Biochemist: The target is a DUF971 domain-containing protein from Myxococcia.

Target sequence: MRKDEGQLPSKIEQRDARTLSIIWADGIESLIDVRALRLACGCANCVDEWSGDALLAPHSVPSDIAPVGIQSVGRYAIQIDWSDGHSTGIYPFERLRKLADDGLLEAQATKTDGLTNGAS

Starting minibinder sequence: SYVMDEIRRIFERIFRAIDDDDLEEVFRDFEELMRLLEENDNFSEKQLDRIEYKFMKAMLKMMKKLKKKGLSLKELDEMGDYFHKWLMKQRN

Structural biologist: All the structures and outcomes we discuss come from computational models, and none has been checked by experiment.

Biochemist: The first trial is p.Asp5Leu, in the binder's first helix, where the aspartate rests against target Trp50. What happens?

Structural biologist: Predicted binding is essentially unchanged, so the starting design remains the parent, the best design so far and the one we mutate next. Leu5 only grazes Trp50, probably too lightly for a hydrophobic side chain to pay off. Binder Arg91 gains a salt bridge to target Glu94, with no evident benefit.

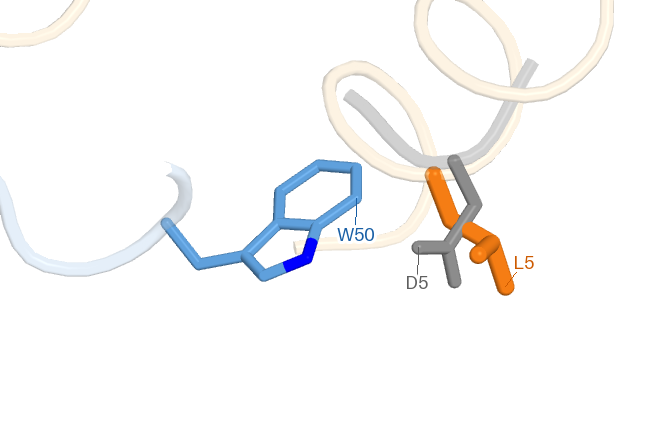
The p.Asp5Leu site beside target Trp50, with the old side chain in gray, the new one in orange and target residues in blue. Throughout, dashed lines are the polar contacts of just the one model drawn; a bond that most other predictions lack is treated as absent in the text.

Biochemist: What about p.His84Tyr? That histidine, in helix 4, lies against target Tyr76.

Structural biologist: The variant is a far poorer predicted binder and is dropped. The model cannot settle on a placement for it, so there are no reliable new contacts to read. The larger ring may not fit, but that is a guess.

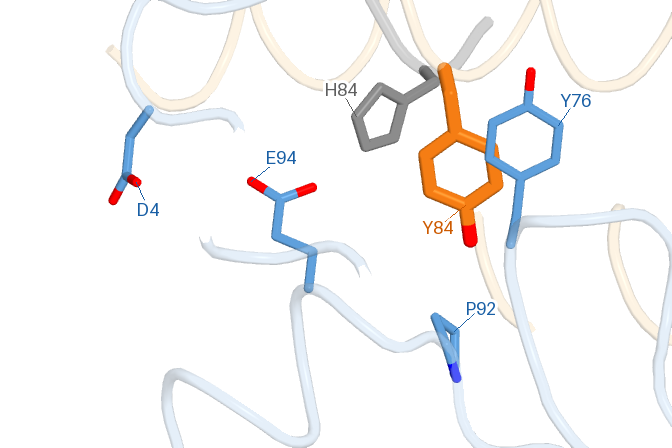
The p.His84Tyr site with target Asp4, Tyr76, Pro92 and Glu94.

Biochemist: Next is p.Met63Gln in helix 3, where the methionine touches Val73 on a target strand.

Structural biologist: The predicted effect is positive, and this becomes the parent. Gln63 hydrogen-bonds to the backbone of target Ser72 and Gly74. An amide can satisfy exposed backbone groups in a way methionine cannot, which likely explains the gain. The Arg91 bridge also appears, but it brought no advantage earlier.

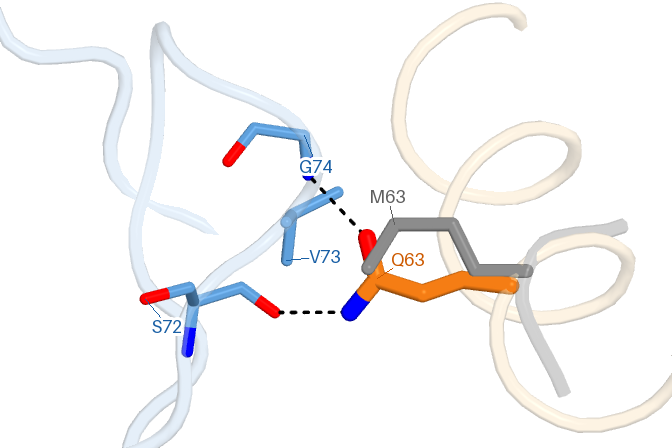
The p.Met63Gln site with target Ser72, Val73 and Gly74.

Biochemist: In the same helix, p.Met56Phe changes a residue that sits against target Val73, Ala77 and Ile90. How does it fare?

Structural biologist: It is predicted to bind more tightly and is carried forward. Phe56 keeps those contacts and also reaches target Tyr76 and Pro92. The broad, rigid ring seems to fill this hydrophobic patch better than a slender, flexible methionine.

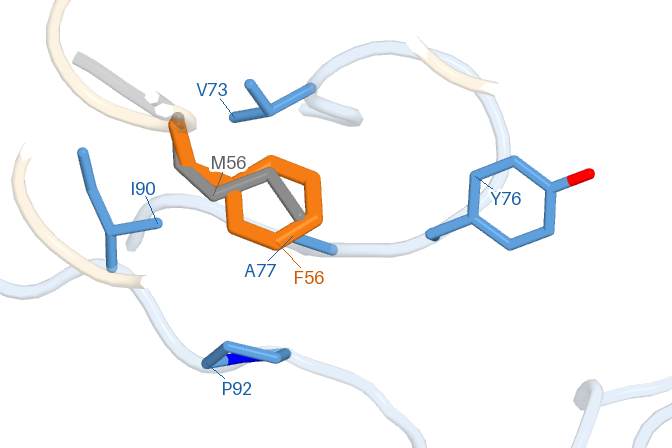
The p.Met56Phe site with target Val73, Tyr76, Ala77, Ile90 and Pro92.

Biochemist: Then comes p.Glu52Arg, also in helix 3. The glutamate touches target Pro92 and lies near the like charge of target Glu94.

Structural biologist: Predicted binding stays about level, and the parent stands. Arg52 touches Pro92 and Arg95 and forms a salt bridge with Glu94, while binder Asp49 pairs with target Arg95. The contacts look favorable and don't explain the lack of gain, though bringing two arginines together may carry a cost.

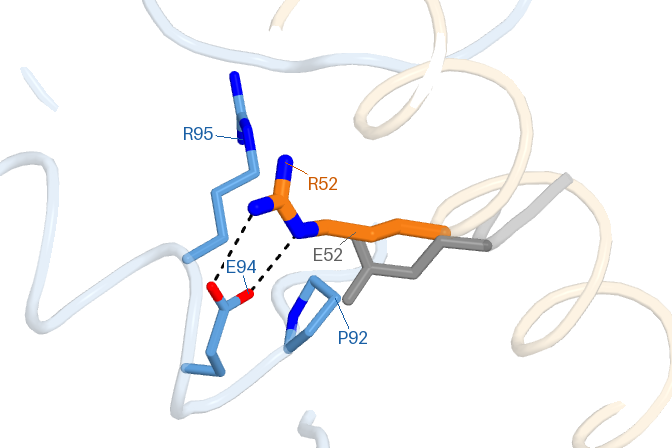
The p.Glu52Arg site with target Pro92, Glu94 and Arg95.

Biochemist: Now p.Glu52Arg/p.Lys54Asn/p.Lys85Pro. Glu52 is as before, Lys54 in helix 3 forms a salt bridge with target Glu49, and Lys85 in helix 4 has no lasting contact with the target.

Structural biologist: Together they are predicted to strengthen binding, and the new parent carries all three. Arg52 pairs with Glu94, Asn54 lies against target Trp50, and Pro85 brushes target Arg2. Binder Glu45 and Asp49 gain bridges to target Lys98 and Arg95, while binder Lys46 loses a hydrogen bond to the backbone of target Ser51. Better charge matching may contribute, but Arg52 alone was neutral and neither of the other mutations is isolated, so none gets the credit.

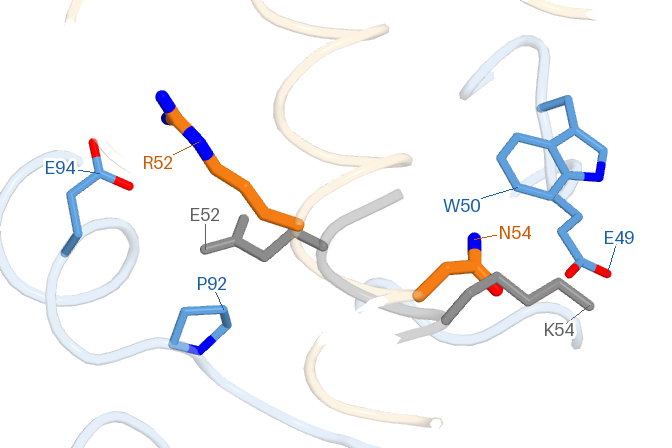
The p.Glu52Arg/p.Lys54Asn sites with target Glu49, Trp50, Pro92 and Glu94.

Biochemist: What does p.Glu45Lys do? This is the helix 3 glutamate paired with target Lys98.

Structural biologist: The variant is predicted to bind more weakly and is set aside. Lys45 finds no steady partner, as one might expect of a positive charge facing another. Other contacts shift too: Asp49 loses Arg95, Phe56 loses Val73, and binder Arg50 loses a hydrogen bond to the backbone of target Gly42. Binder Leu87 now touches Glu94, and Arg52 moves against Pro92, close to the like charge of Arg95.

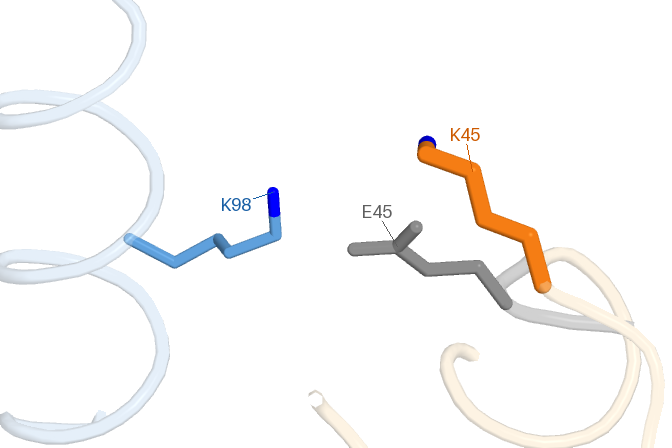
The p.Glu45Lys site with target Lys98.

Biochemist: And p.Arg50His? This helix 3 arginine hydrogen-bonds to the backbone of target Gly42 and Glu49, and lies along Val47, Glu49, Trp50 and Gly52 in the same loop.

Structural biologist: The predicted effect is strongly negative, so Arg50 stays. His50 retains only a contact with Glu49. Binder Tyr53 also loses touch with Gly42, and the Asp49 bridge goes. Arginine's reach and its hydrogen-bond donors appear to anchor the binder to this loop.

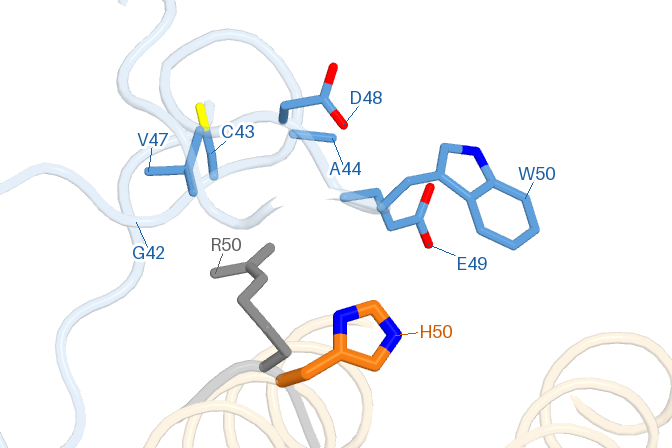
The p.Arg50His site with the target loop, including Gly42, Val47, Glu49 and Trp50.

Biochemist: Back in helix 1, p.Arg8Lys replaces an arginine that leans on target Trp50.

Structural biologist: It makes no appreciable difference to predicted binding and is not adopted. Lys8 leans on Trp50 too. Both residues offer the ring a long aliphatic stem with a positive tip, which may be all this position needs.

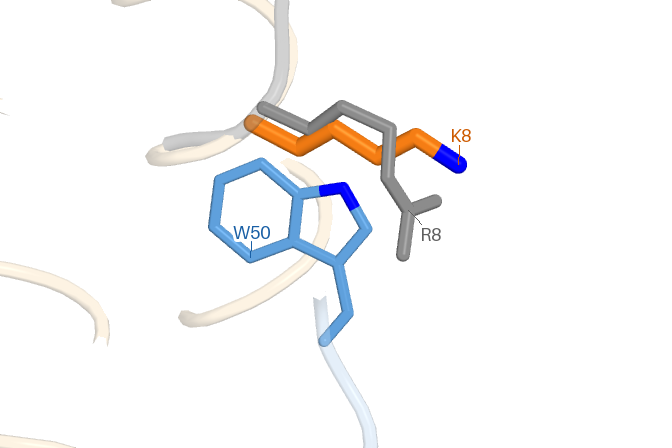
The p.Arg8Lys site with target Trp50.

Biochemist: The parent's Asn54 also touches that tryptophan. What comes of p.Asn54Leu?

Structural biologist: That gives a poorer predicted binder, and we keep the asparagine. Leu54 leaves Trp50 and makes only a glancing contact with target Glu49. The Glu45 and Asp49 bridges disappear, as does Arg50's bond to Gly42. A polar residue, whether the original lysine or asparagine, may suit a spot beside that glutamate better than leucine does.

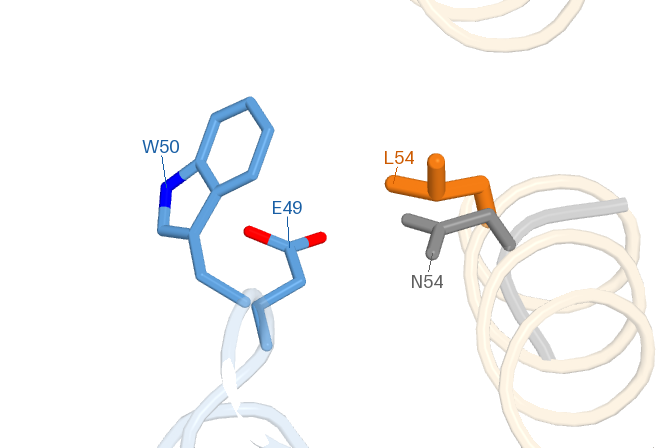
The p.Asn54Leu site with target Glu49 and Trp50.

Biochemist: How about p.Met4Ala? This helix 1 methionine is another neighbor of target Trp50.

Structural biologist: The predicted effect is neutral, leaving the parent as it is. Ala4 still touches the ring, which suggests that the rest of the methionine side chain adds little.

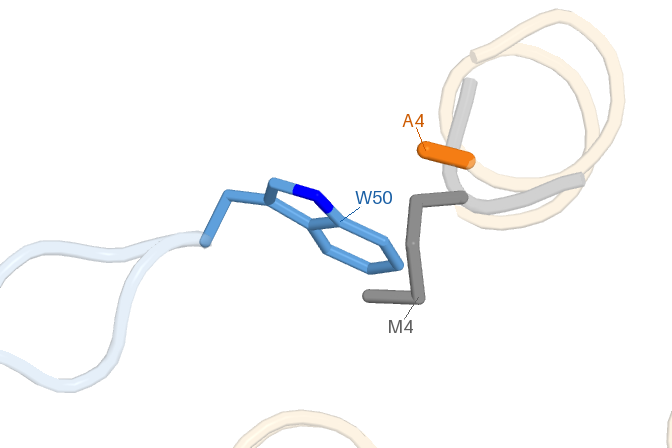
The p.Met4Ala site with target Trp50.

Biochemist: Next, p.Leu60Phe in helix 3. The leucine nestles against Val73, Gln79 and Ile90 on the target's strands.

Structural biologist: This mutation is predicted to weaken binding and is not retained. Phe60 keeps those neighbors and adds target Gln71, but the Asp49 bridge is lost. The local contacts don't explain the decline. Perhaps leucine already fills the space, and the ring nudges the helix out of position.

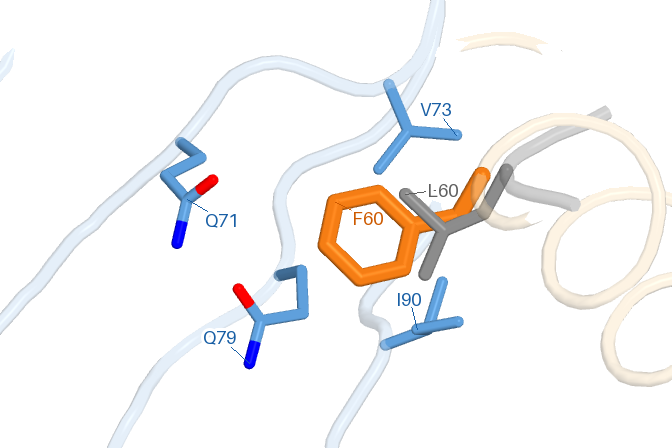
The p.Leu60Phe site with target Gln71, Val73, Gln79 and Ile90.

Biochemist: Now p.Arg8Leu/p.Arg50Leu/p.Gln63Met. In the parent, Arg8 touches target Trp50, Arg50 bonds to the backbone of Gly42 and Glu49, and Gln63 to that of Ser72 and Gly74.

Structural biologist: The combination is predicted to bind far more weakly and is discarded. Leu8 falls out of contact, Leu50 touches only Glu49, and Met63 rests on Ser72 and Val73 without hydrogen bonds. The Asp49 and Arg52 bridges go, along with Tyr53's contact with Gly42. Losing the backbone bonds is a plausible cause, given the single mutations at 50 and 63, but we cannot apportion the effect.

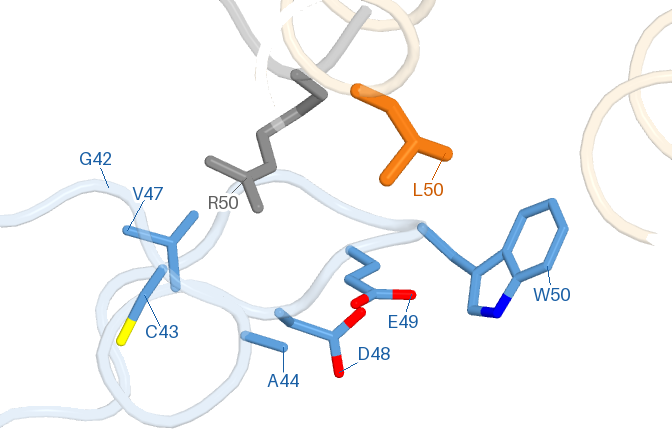
The p.Arg50Leu site with the target loop, including Gly42, Val47, Glu49 and Trp50.

Biochemist: What happens with p.His84Gln, at the histidine lying against target Tyr76?

Structural biologist: Here the predicted effect is large and negative, so the histidine remains. Gln84 still touches Tyr76, binder Met88 gains a contact with target Asp4, and the Asp49 bridge is lost. Those changes hardly account for so big a drop. Since tyrosine also fared badly, I infer that the site prefers histidine's compact, polar ring.

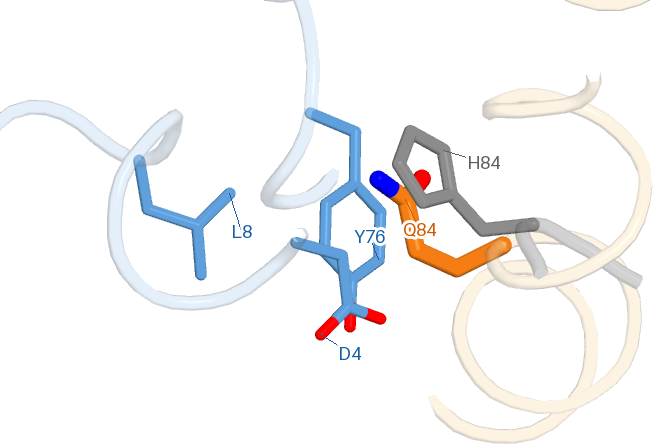
The p.His84Gln site with target Asp4, Leu8 and Tyr76.

Biochemist: Then p.Lys64Ala/p.Asp81Ser/p.Gln90Glu. Asp81, in helix 4, forms a salt bridge with target Arg75 and both touches and hydrogen-bonds to Tyr76. Lys64 in helix 3 and Gln90 in a loop have no persistent target contacts.

Structural biologist: This is a much poorer predicted binder, and the parent is unchanged. Ser81 hydrogen-bonds to Arg75 and Tyr76 but cannot form the salt bridge, while Ala64 and Glu90 remain out of contact. The Glu45, Asp49 and Arg52 bridges all vanish. The missing charge at 81 is a suspect, although the other mutations could act indirectly.

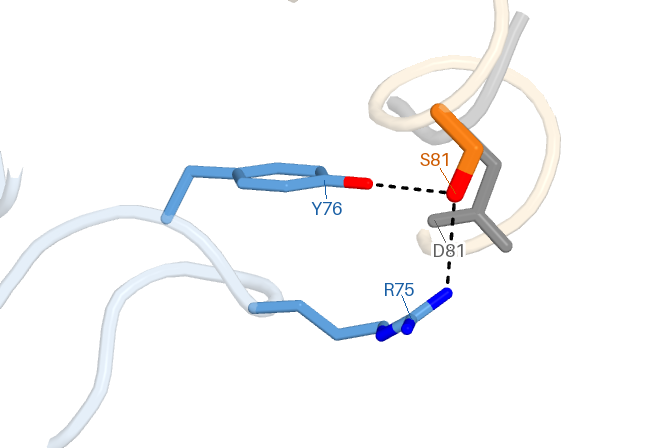
The p.Asp81Ser site with target Arg75 and Tyr76.

Biochemist: And p.Asp81Asn by itself, at that same aspartate beside Arg75 and Tyr76?

Structural biologist: It is predicted to weaken binding, so Asp81 stays. Asn81 keeps a hydrogen bond to Tyr76 but loses the pairing with Arg75, and the Asp49 bridge goes as well. Asparagine is nearly the same shape as aspartate, so the negative charge probably matters. That fits the serine variant too.

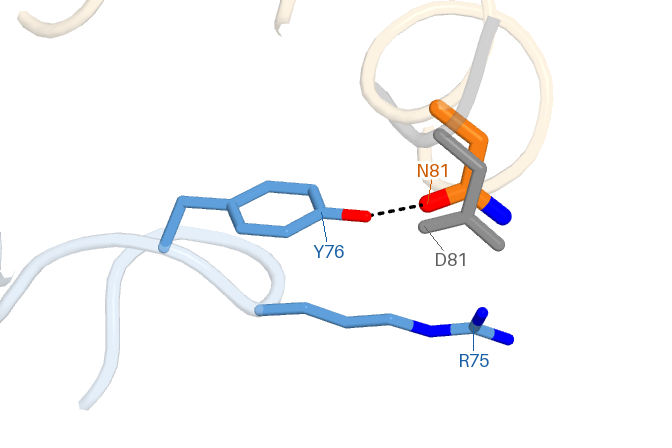
The p.Asp81Asn site with target Arg75 and Tyr76.

Biochemist: What about p.Arg8Gln/p.Phe56Met/p.Lys57Leu? Arg8 touches target Trp50, Phe56 covers the patch from Val73 to Pro92, and Lys57 in helix 3 skims target Glu49 and Ile90.

Structural biologist: The variant is predicted to bind much more weakly and goes no further. Gln8 loses Trp50, and Met56 and Leu57 each touch only Ile90. The Glu45 and Asp49 bridges and Arg50's bond to Gly42 are also lost. Giving up the ring at 56 likely contributes, since it helped on its own, but it need not explain the whole loss.

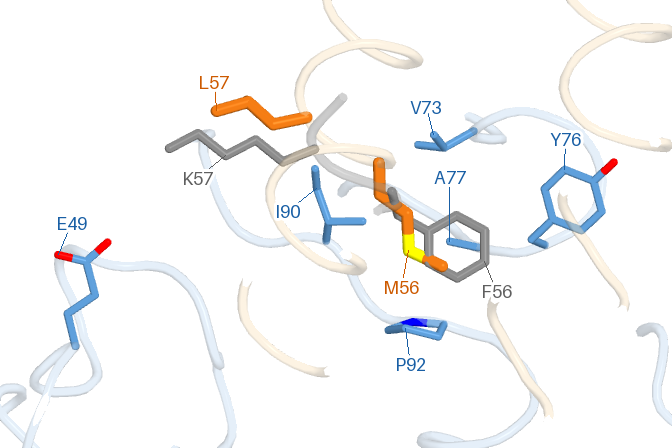
The p.Phe56Met/p.Lys57Leu sites with target Glu49, Val73, Tyr76, Ala77, Ile90 and Pro92.

Biochemist: Now p.Phe11Tyr/p.Asp77Thr/p.His84Met. Phe11 in helix 1 touches target Trp50, while in helix 4 Asp77 touches target Arg75 and His84 touches Tyr76.

Structural biologist: The predicted effect is sharply negative, and the parent stands. Each new residue keeps its predecessor's partner, so the contacts offer no explanation. The earlier results make the loss of His84 a candidate, but this trial does not isolate it.

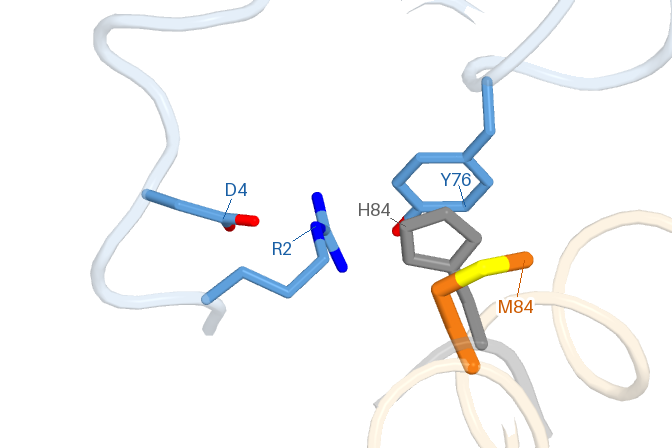
The p.His84Met site with target Arg2, Asp4 and Tyr76.

Biochemist: Which design comes out best overall?

Structural biologist: The one carrying p.Glu52Arg/p.Lys54Asn/p.Met56Phe/p.Met63Gln/p.Lys85Pro. It is a far better predicted binder than the starting design, and its interface is modelled with confidence.

Final sequence: SYVMDEIRRIFERIFRAIDDDDLEEVFRDFEELMRLLEENDNFSEKQLDRIRYNFFKAMLKMQKKLKKKGLSLKELDEMGDYFHPWLMKQRN

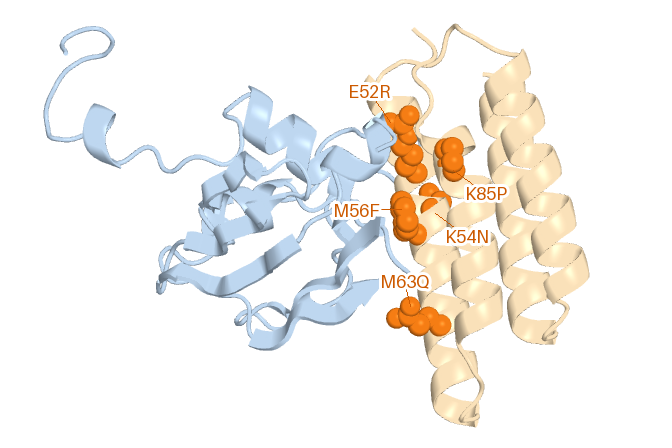
The whole final complex, with the target in pale blue, the binder in pale orange and the side chains that differ from the start as orange spheres.

Biochemist: So what does this target want from a binder?

Structural biologist: The predictions favor a hydrophobic center on helix 3, with an aromatic ring at 56 and leucine at 60 covering target Val73 and Ile90. Tyr53 sits alongside, touching Ile90 and bonding to the backbone of target Thr88, though it is never varied. On either side, they favor residues that hydrogen-bond to the target's backbone: arginine at 50 for Gly42 and Glu49, and glutamine at 63 for Ser72 and Gly74.

On helix 4, they favor a negative charge at 81 facing target Arg75, and histidine at 84 against Tyr76. Glu45, Asp49 and Arg52 complement target Lys98, Arg95 and Glu94, although only Glu45 has support from a single mutation. Helix 1, beside target Trp50, is more tolerant, accepting alanine at 4, leucine at 5 or lysine at 8 with little predicted change.

The models argue against replacing Arg50 or His84, neutralizing Asp81, reversing the charge at 45, or putting leucine at 54 or phenylalanine at 60. Extra bulk or hydrophobicity appears to help only where the target has a matching surface to fill.